The target is a bacterial TfoX N-terminal domain-containing protein.

Target sequence: MARTDSFVEYTVELLEKLGPVKSRSMFGGWGLYLGGRMFGLIGGGQLFLKVDDVTKPDFQAAGCRPFIYEGMKTPVEMGYWTPPADAADDAYALLPWARKAVDAANRAAVKKAQKTTRKKAPAKKRTSRVKPS

Starting minibinder sequence: MSKMERFLAEMMYNFLITEDELKVYKSYHRKAKRLGESQRDIEFIFFLVALLVDHDDLERMRAHMEKFIKEVLQ

Folding the sequences together gives this model.
């Protein structure tokens, strides 16, 4: 079990206004989920929030920092960013940043579901739910 | 259950892994094992790729896999 269980519990409490956030231990850290979609991660006692091209300018303008994997010849930016430092311990200040992360996770999931649906699009669909009463 | 089967089950649970993405992970698992990579390093690379490619974009997955495997081996 991760050594920072109290930080994870604290972080989930901070994020309660998003809805029923779940945490799951993974790969030496923790993933944070809403509606089955990962919107954040905790590694090394630090919260990182999912960022995409829509929200990246906001995180950059606020001085947030990306999670960078440095085990490569060229460091790799992983698409998750810290919240602003002055929001990290304030549920109301954190909420808009966490909402941006949830929105980014939802955009990615919708895109993946649309691709899967096209691939599996049924040739027909009539019916009726099989209850001819 | 093998270590790789358990890891892939965790990946599917923790990420929304499609069947096509799973085939890519399995293919690269075989390739990395033939190159002598440890199970731990293979799992970490797969985790990093899952963080980078959060939609079904198999070409980006393969590109990241190739880059990470090459640079870990050097």
């Amino acid at each position: 079990m991760a050594r920072t269980d109290s930080f994870v519990e604290y972080t989930v409490e901070l994020l309660e206004k998003l809805g029923p956030v779940k945490s799951r231990s993974m790969f030496g850290g923790w993933g944070l989920y809403l509606g089955g979609r990962m919107f954040g991660l905790i590694g090394g006692g630090q919260l990182f929030l999912k960022v995409d091209d829509v929200t990246k300018p906001d995180f950059q303008a606020a001085g947030c920092r990306p999670f960078i994997y440095e085990g490569m010849k060229t460091p790799v930016e992983m698409g998750y960013w810290t919240p602003p430092a002055d929001a990290a311990d304030d549920a109301y200040a954190l909420l808009p940043w966490a909402r941006k992360a949830v929105d980014a996770a939802n955009r990615a999931a919708v895109k993946k579901a649309q691709k899967t649906t096209r691939k599996k699009a049924p040739a027909k669909k009539r019916t009726s739910r099989v209850k001819p009463s | 259950m093998s270590k790789m089967e358990r890891f892939l089950a965790e990946m599917m649970y923790n990420f929304l892994i499609t069947e096509d993405e799973l085939k890519v992970y399995k293919s690269y698992h075989r390739k990395a094992k033939r190159l002598g990579e440890s199970q731990r390093d293979i799992e970490f690379i797969f985790f990093l790729v899952a963080l980078l490619v959060d939609h079904d974009d198999l070409e980006r997955m393969r590109a990241h896999m190739e880059k990470f495997i090459k640079e870990v081996l050097q």

Every structure and binding effect described here is predicted by computer rather than measured.

## Step 1: F44T/H55D

Will F44T/H55D let the binder engage the target more strongly?

Prediction: Yes, more strongly, and this variant becomes the working design.

In a binder loop, His55 only rests against target Lys111. Asp55 adds a salt bridge to that lysine and a backbone hydrogen bond to target Lys115. On binder helix 3, Thr44 touches target Tyr69 as Phe44 does. An acid among lysines is the likelier source of the gain, though neither mutation is tested alone.

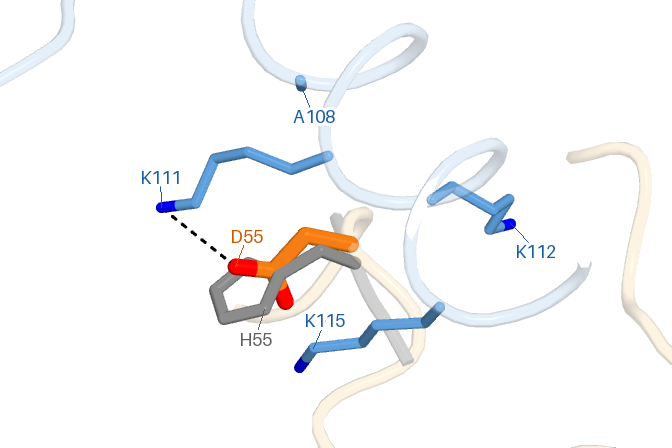
H55D beside target Ala108, Lys111, Lys112 and Lys115, with the old side chain gray, the new one orange and target residues blue. Throughout, dashed lines are the polar contacts of just the one model drawn; only those that persist from model to model count as bonds in the text.

## Step 2: D55Q/F68D

How does D55Q/F68D fare against the target compared with the working design?

Prediction: It fares far worse and is dropped.

The variant cannot be placed reliably on the target, so its contacts are unknown. Gln55 lacks the charge that pairs with target Lys111, and Asp68 puts a charge where the binder's Phe68 meets nonpolar target Met72 and Val76. Either could be responsible.

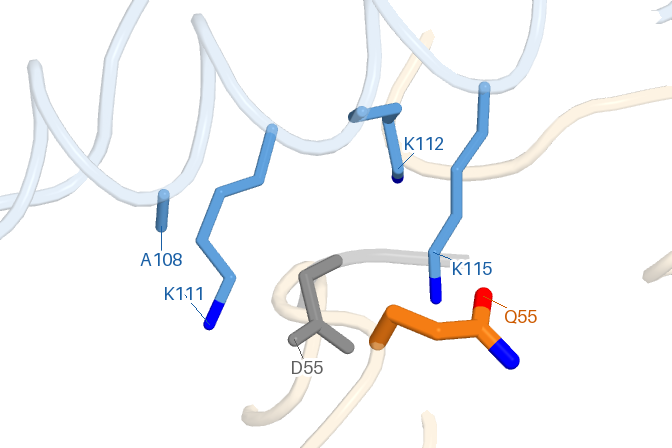
D55Q laid onto the earlier design's pose, near target Ala108, Lys111, Lys112 and Lys115.

## Step 3: E21D/D56P

Claim: E21D/D56P is a better predicted binder than the working design. Agree or disagree?

Prediction: Disagree; it binds far worse and is set aside.

Again, no dependable bound structure emerges. Shortening binder Glu21 may strain its salt bridge with target Lys112. Proline may distort the loop where binder Asp56 lies against target Lys112 and Lys115.

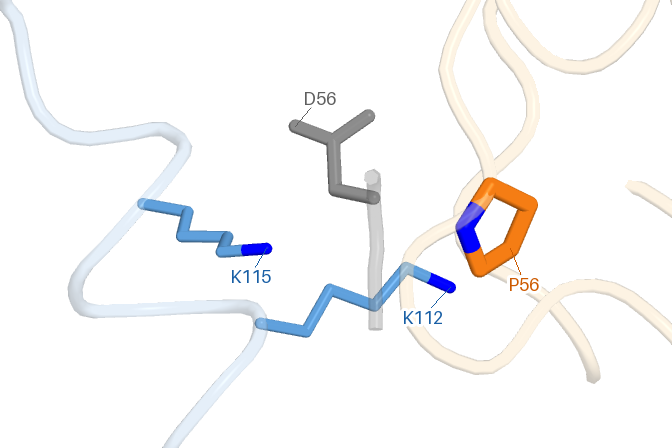
D56P with target Lys112 and Lys115.

## Step 4: D56G

Does D56G favour or disfavour binding to the target?

Prediction: It strongly favours binding and is carried forward.

Gly56 only grazes target Lys112 and Lys115, on which Asp56 rests. Its neighbour Asp55, however, gains contact with target Ala108 and a hydrogen bond between its own backbone and that of target Lys112. Glycine allows backbone angles that other residues resist, which probably lets the loop settle against the target helix.

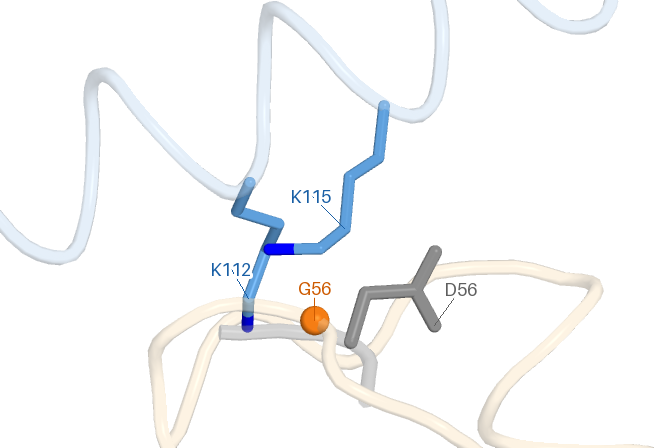
D56G with target Lys112 and Lys115.

## Step 5: L16E/E37L

What is the binding outcome of L16E/E37L?

Prediction: An improvement, so both mutations join the working design.

Binder Glu16 keeps the backbone hydrogen bond that Leu16 makes to target Lys112 and adds a salt bridge with target Arg37. Binder position 37 has no lasting target contact with either side chain. The new charge pair is a plausible cause, but the two effects are not separated.

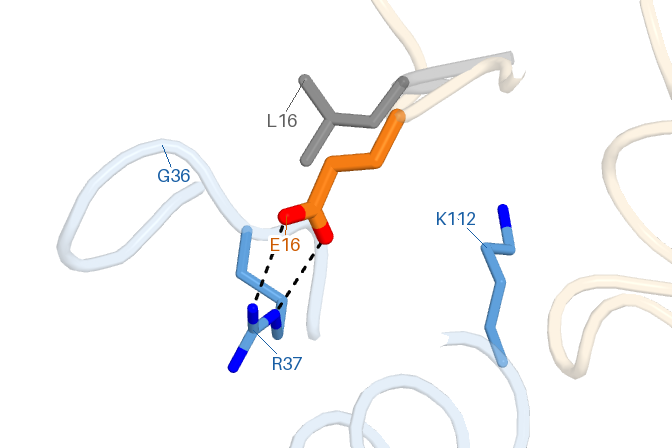
L16E near target Gly36, Arg37 and Lys112.

## Step 6: E43K

Will E43K let the binder engage the target more strongly?

Prediction: No, about as strongly. The working design stays as it is.

On binder helix 3, Glu43 just brushes target Phe27, and Lys43 has no persistent partner on the target. Charge seems to matter little at this edge.

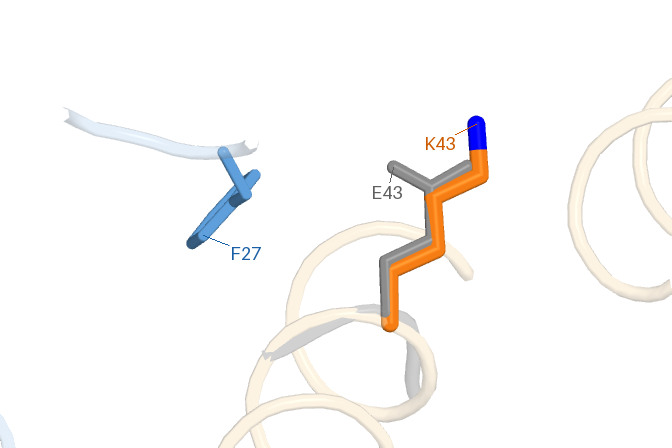
E43K with target Phe27.

## Step 7: E10D/D54L

How does E10D/D54L fare compared with the working design?

Prediction: It fares worse and is not kept.

Binder Asp54 forms a salt bridge with target Lys50, whereas Leu54 can only lean on it. Neither acid at binder position 10 holds a target contact, so the lost charge pair is the more likely cause.

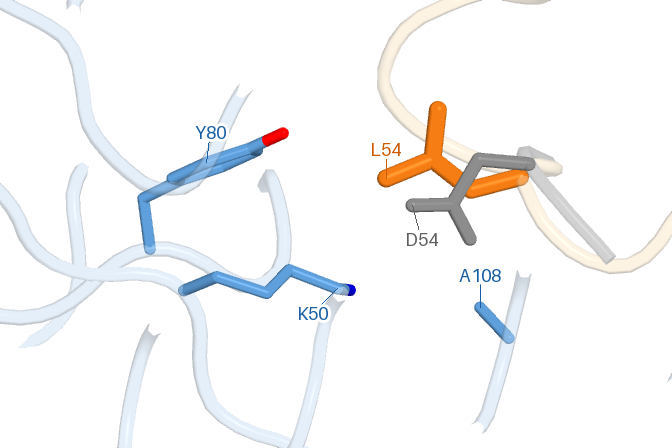
D54L among target Lys50, Tyr80 and Ala108.

## Step 8: Q74Y

Claim: Q74Y is a better predicted binder than the working design. Agree or disagree?

Prediction: Disagree; it is about equal, and Gln74 stays.

With either side chain, the binder's last residue hydrogen-bonds to target Lys73 through its backbone, which probably explains the indifference.

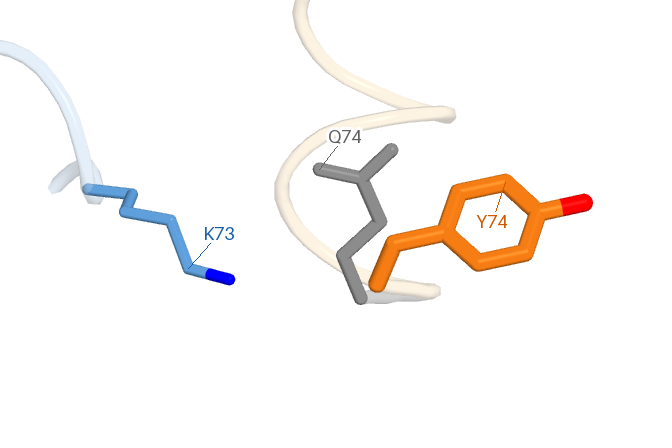
Q74Y beside target Lys73.

## Step 9: Y13W/D55K

Does Y13W/D55K favour or disfavour binding?

Prediction: It strongly disfavours binding and is discarded.

Binder Trp13 lies against target Arg24, as Tyr13 does. Lys55 touches target Lys112 but gives up Asp55's backbone hydrogen bonds and its contacts with target Ala108 and Lys111. Binder Asp20 and Glu21 also lose their salt bridges to target Lys119 and Lys112. Repulsion from this lysine-rich helix is a reasonable explanation, although Trp13 may contribute.

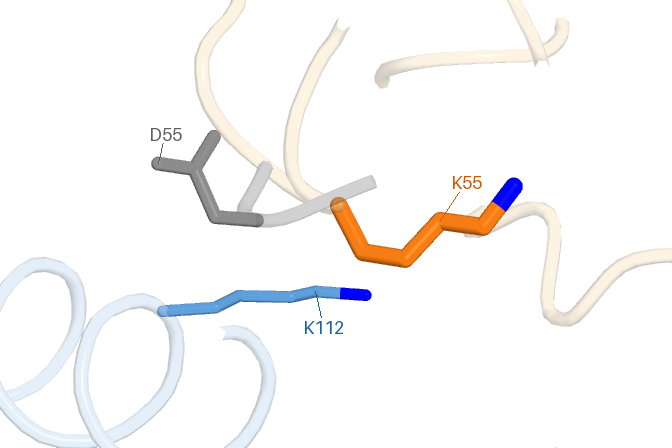
D55K near target Lys112, with the old binder laid onto the new pose.

## Step 10: E16N

What is the binding outcome of E16N?

Prediction: No meaningful shift, so Glu16 remains.

Binder Asn16 trades the salt bridge with target Arg37 for a hydrogen bond to the backbone of target Gly36, and keeps its backbone link to target Lys112. One polar contact apparently stands in for another, so a charge seems optional here.

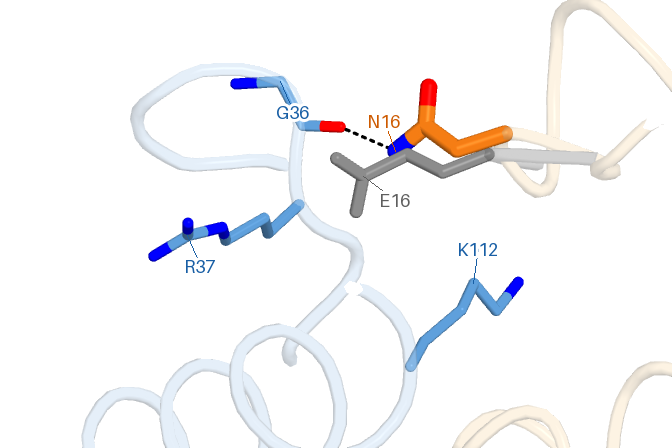
E16N near target Gly36, Arg37 and Lys112.

## Step 11: E21D/L51A

Will E21D/L51A let the binder engage the target more strongly?

Prediction: No, less strongly, and neither mutation is kept.

On binder helix 3, Leu51 nestles among target Met38, Leu41, Met78 and Tyr80, while Ala51 scarcely reaches the last two. Binder Asp21 retains the salt bridge with target Lys112 but loses Glu21's packing there. An underfilled hydrophobic pocket is probably the larger cost. Since this variant still docks with Asp21, suspicion in step 3 shifts toward the proline.

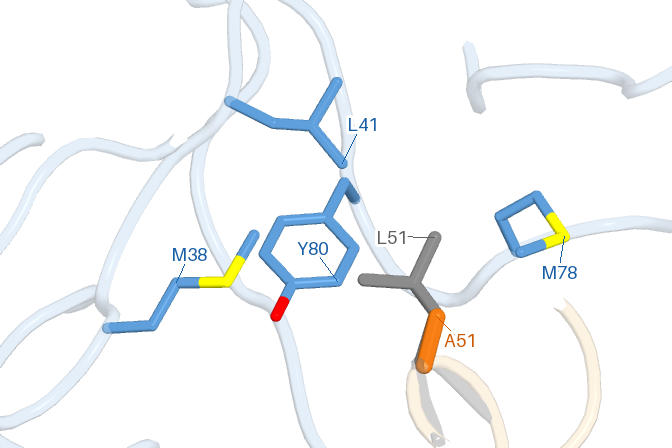
L51A among target Met38, Leu41, Met78 and Tyr80.

## Step 12: F15Y/E43K

How does F15Y/E43K fare compared with the working design?

Prediction: It fares about equally and is not adopted.

Binder Tyr15 keeps Phe15's contact with target Met38 and also reaches target Met26, which binder Phe47 now loses. Binder Lys43 settles against target Phe27, and binder Tyr13 gains a hydrogen bond to target Arg24. These rearrangements bring no evident net benefit.

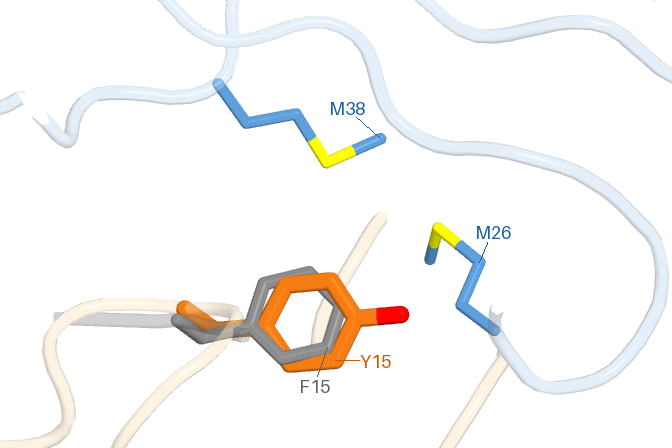
F15Y beside target Met26 and Met38.

## Step 13: E16L/F68D

Claim: E16L/F68D is a better predicted binder than the working design. Agree or disagree?

Prediction: Disagree; it binds worse and is dropped.

Returning to Leu16 reduces the salt bridge with target Arg37 to simple contact. On binder helix 4, Asp68 still touches target Met72 but no longer Val76. Binder Asp20 also loses its pairing with target Lys119. Both mutations may hurt, one by removing a polar interaction and the other by placing charge on a nonpolar patch.

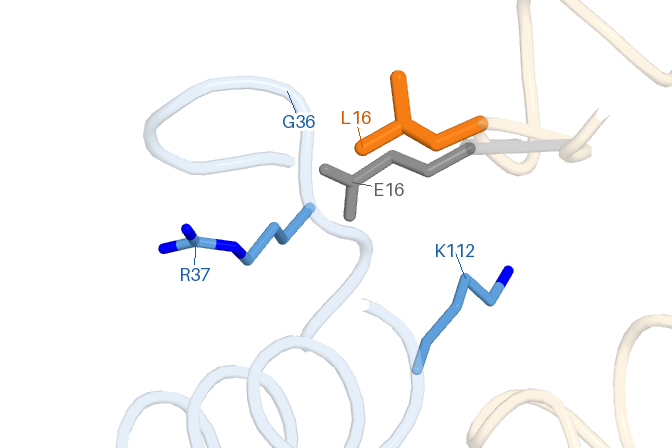
E16L near target Gly36, Arg37 and Lys112.

## Step 14: F47M/L48W

Does F47M/L48W favour or disfavour binding?

Prediction: It disfavours binding, leaving the working design unchanged.

Binder Phe47 spans target Met26 and Phe27, but Met47 reaches only Phe27. Binder Trp48 meets target Tyr69, Met72 and Met78, just as Leu48 does. Losing the flat ring may loosen the fit, or the bulky tryptophan may crowd it; this pair cannot tell us which.

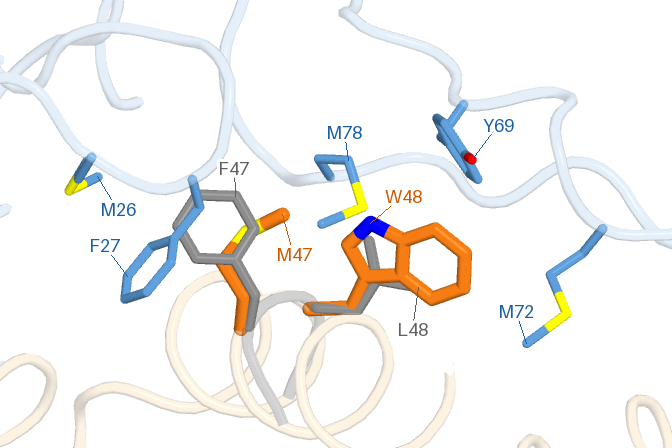
F47M/L48W with target Met26, Phe27, Tyr69, Met72 and Met78.

## Step 15: F47Y

What is the binding outcome of F47Y?

Prediction: No meaningful shift, and Phe47 stays.

Binder Tyr47 preserves the contacts with target Met26 and Phe27. The aromatic ring appears to do the work, and the added hydroxyl is tolerated.

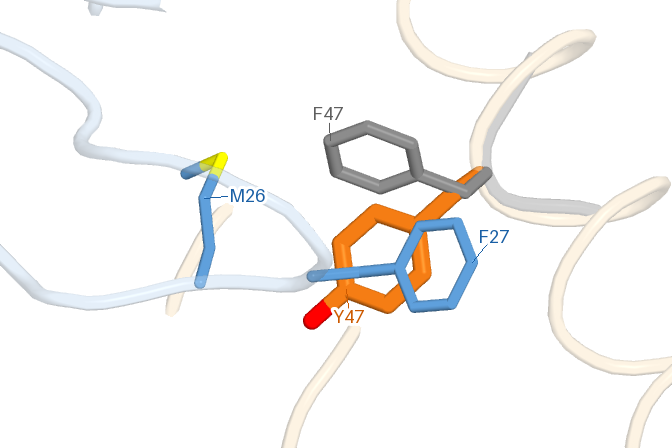
F47Y beside target Met26 and Phe27.

## Step 16: L51F/F68V

Will L51F/F68V let the binder engage the target more strongly?

Prediction: No, less strongly, so the pair is set aside.

Binder Phe51 touches the same pocket residues as Leu51, but neighbouring Leu52 loses target Met78. The smaller binder Val68 keeps target Met72 and misses Val76, and binder Glu71 loses its hydrogen bond to the backbone of target Lys73. Too much bulk at 51, too little at 68, or both could explain the decline.

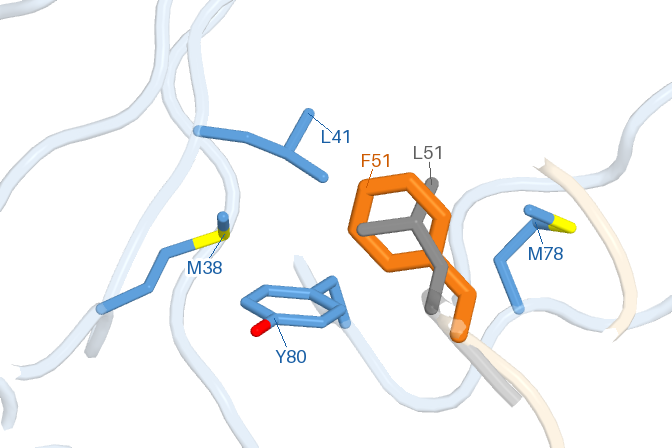
L51F among target Met38, Leu41, Met78 and Tyr80.

## Step 17: E71Q

How does E71Q fare compared with the working design?

Prediction: It fares about equally, and Glu71 is retained.

Like Glu71, binder Gln71 hydrogen-bonds to target Thr74 and the backbone of target Lys73. It trades a bond to the Thr74 backbone for packing against Lys73. Hydrogen bonding seems to count for more than charge here.

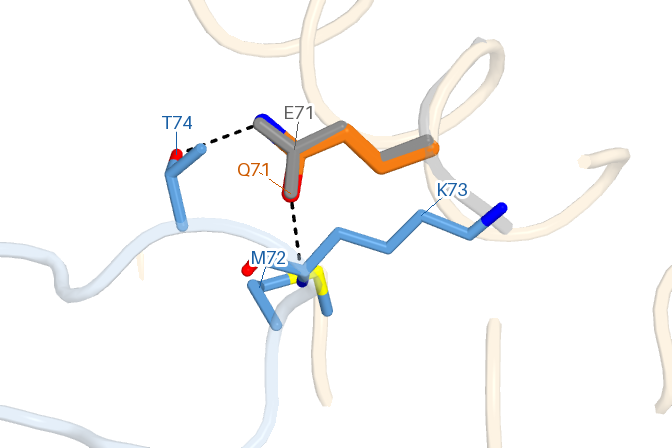
E71Q near target Met72, Lys73 and Thr74.

## What this target wants from a binder

The best design is the one from step 5, carrying L16E/E37L/F44T/H55D/D56G. It is predicted to bind far better than the start, and its interface is modelled with confidence.

Final sequence: MSKMERFLAEMMYNFEITEDELKVYKSYHRKAKRLGLSQRDIETIFFLVALLVDDGDLERMRAHMEKFIKEVLQ

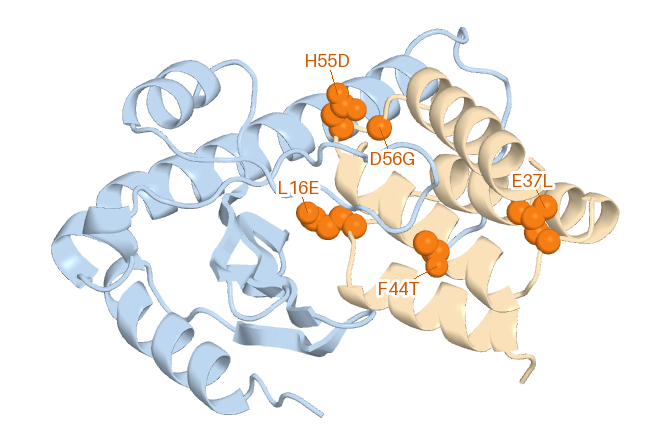
The final complex, with the target pale blue, the binder pale orange and side chains that differ from the start as orange spheres.

The predictions favour a closely fitted hydrophobic centre. Binder Leu51 fills the target pocket of Met38, Leu41, Met78 and Tyr80, with binder Leu48 and Leu52 alongside. Phenylalanine or tyrosine suits binder positions 15 and 47, near target Met38, Met26 and Phe27, while binder Phe68 covers target Met72 and Val76.

Around that centre, they favour acids facing the target's lysines: binder Asp54 at Lys50, Asp55 at Lys111, Glu21 at Lys112 and Asp20 at Lys119. Glycine at binder position 56 gives the only gain traced to a single mutation. Binder positions 16 and 71 accept either an acid or a hydrogen-bonding amide, and 43 and 74 tolerate the swaps tried.

Variants predicted to bind worse remove the acid at binder position 54 or 55, put proline at 56, resize Leu48 or Leu51, or lose the ring at 47 or 68. These changes are best avoided, though each warning rests on paired mutations.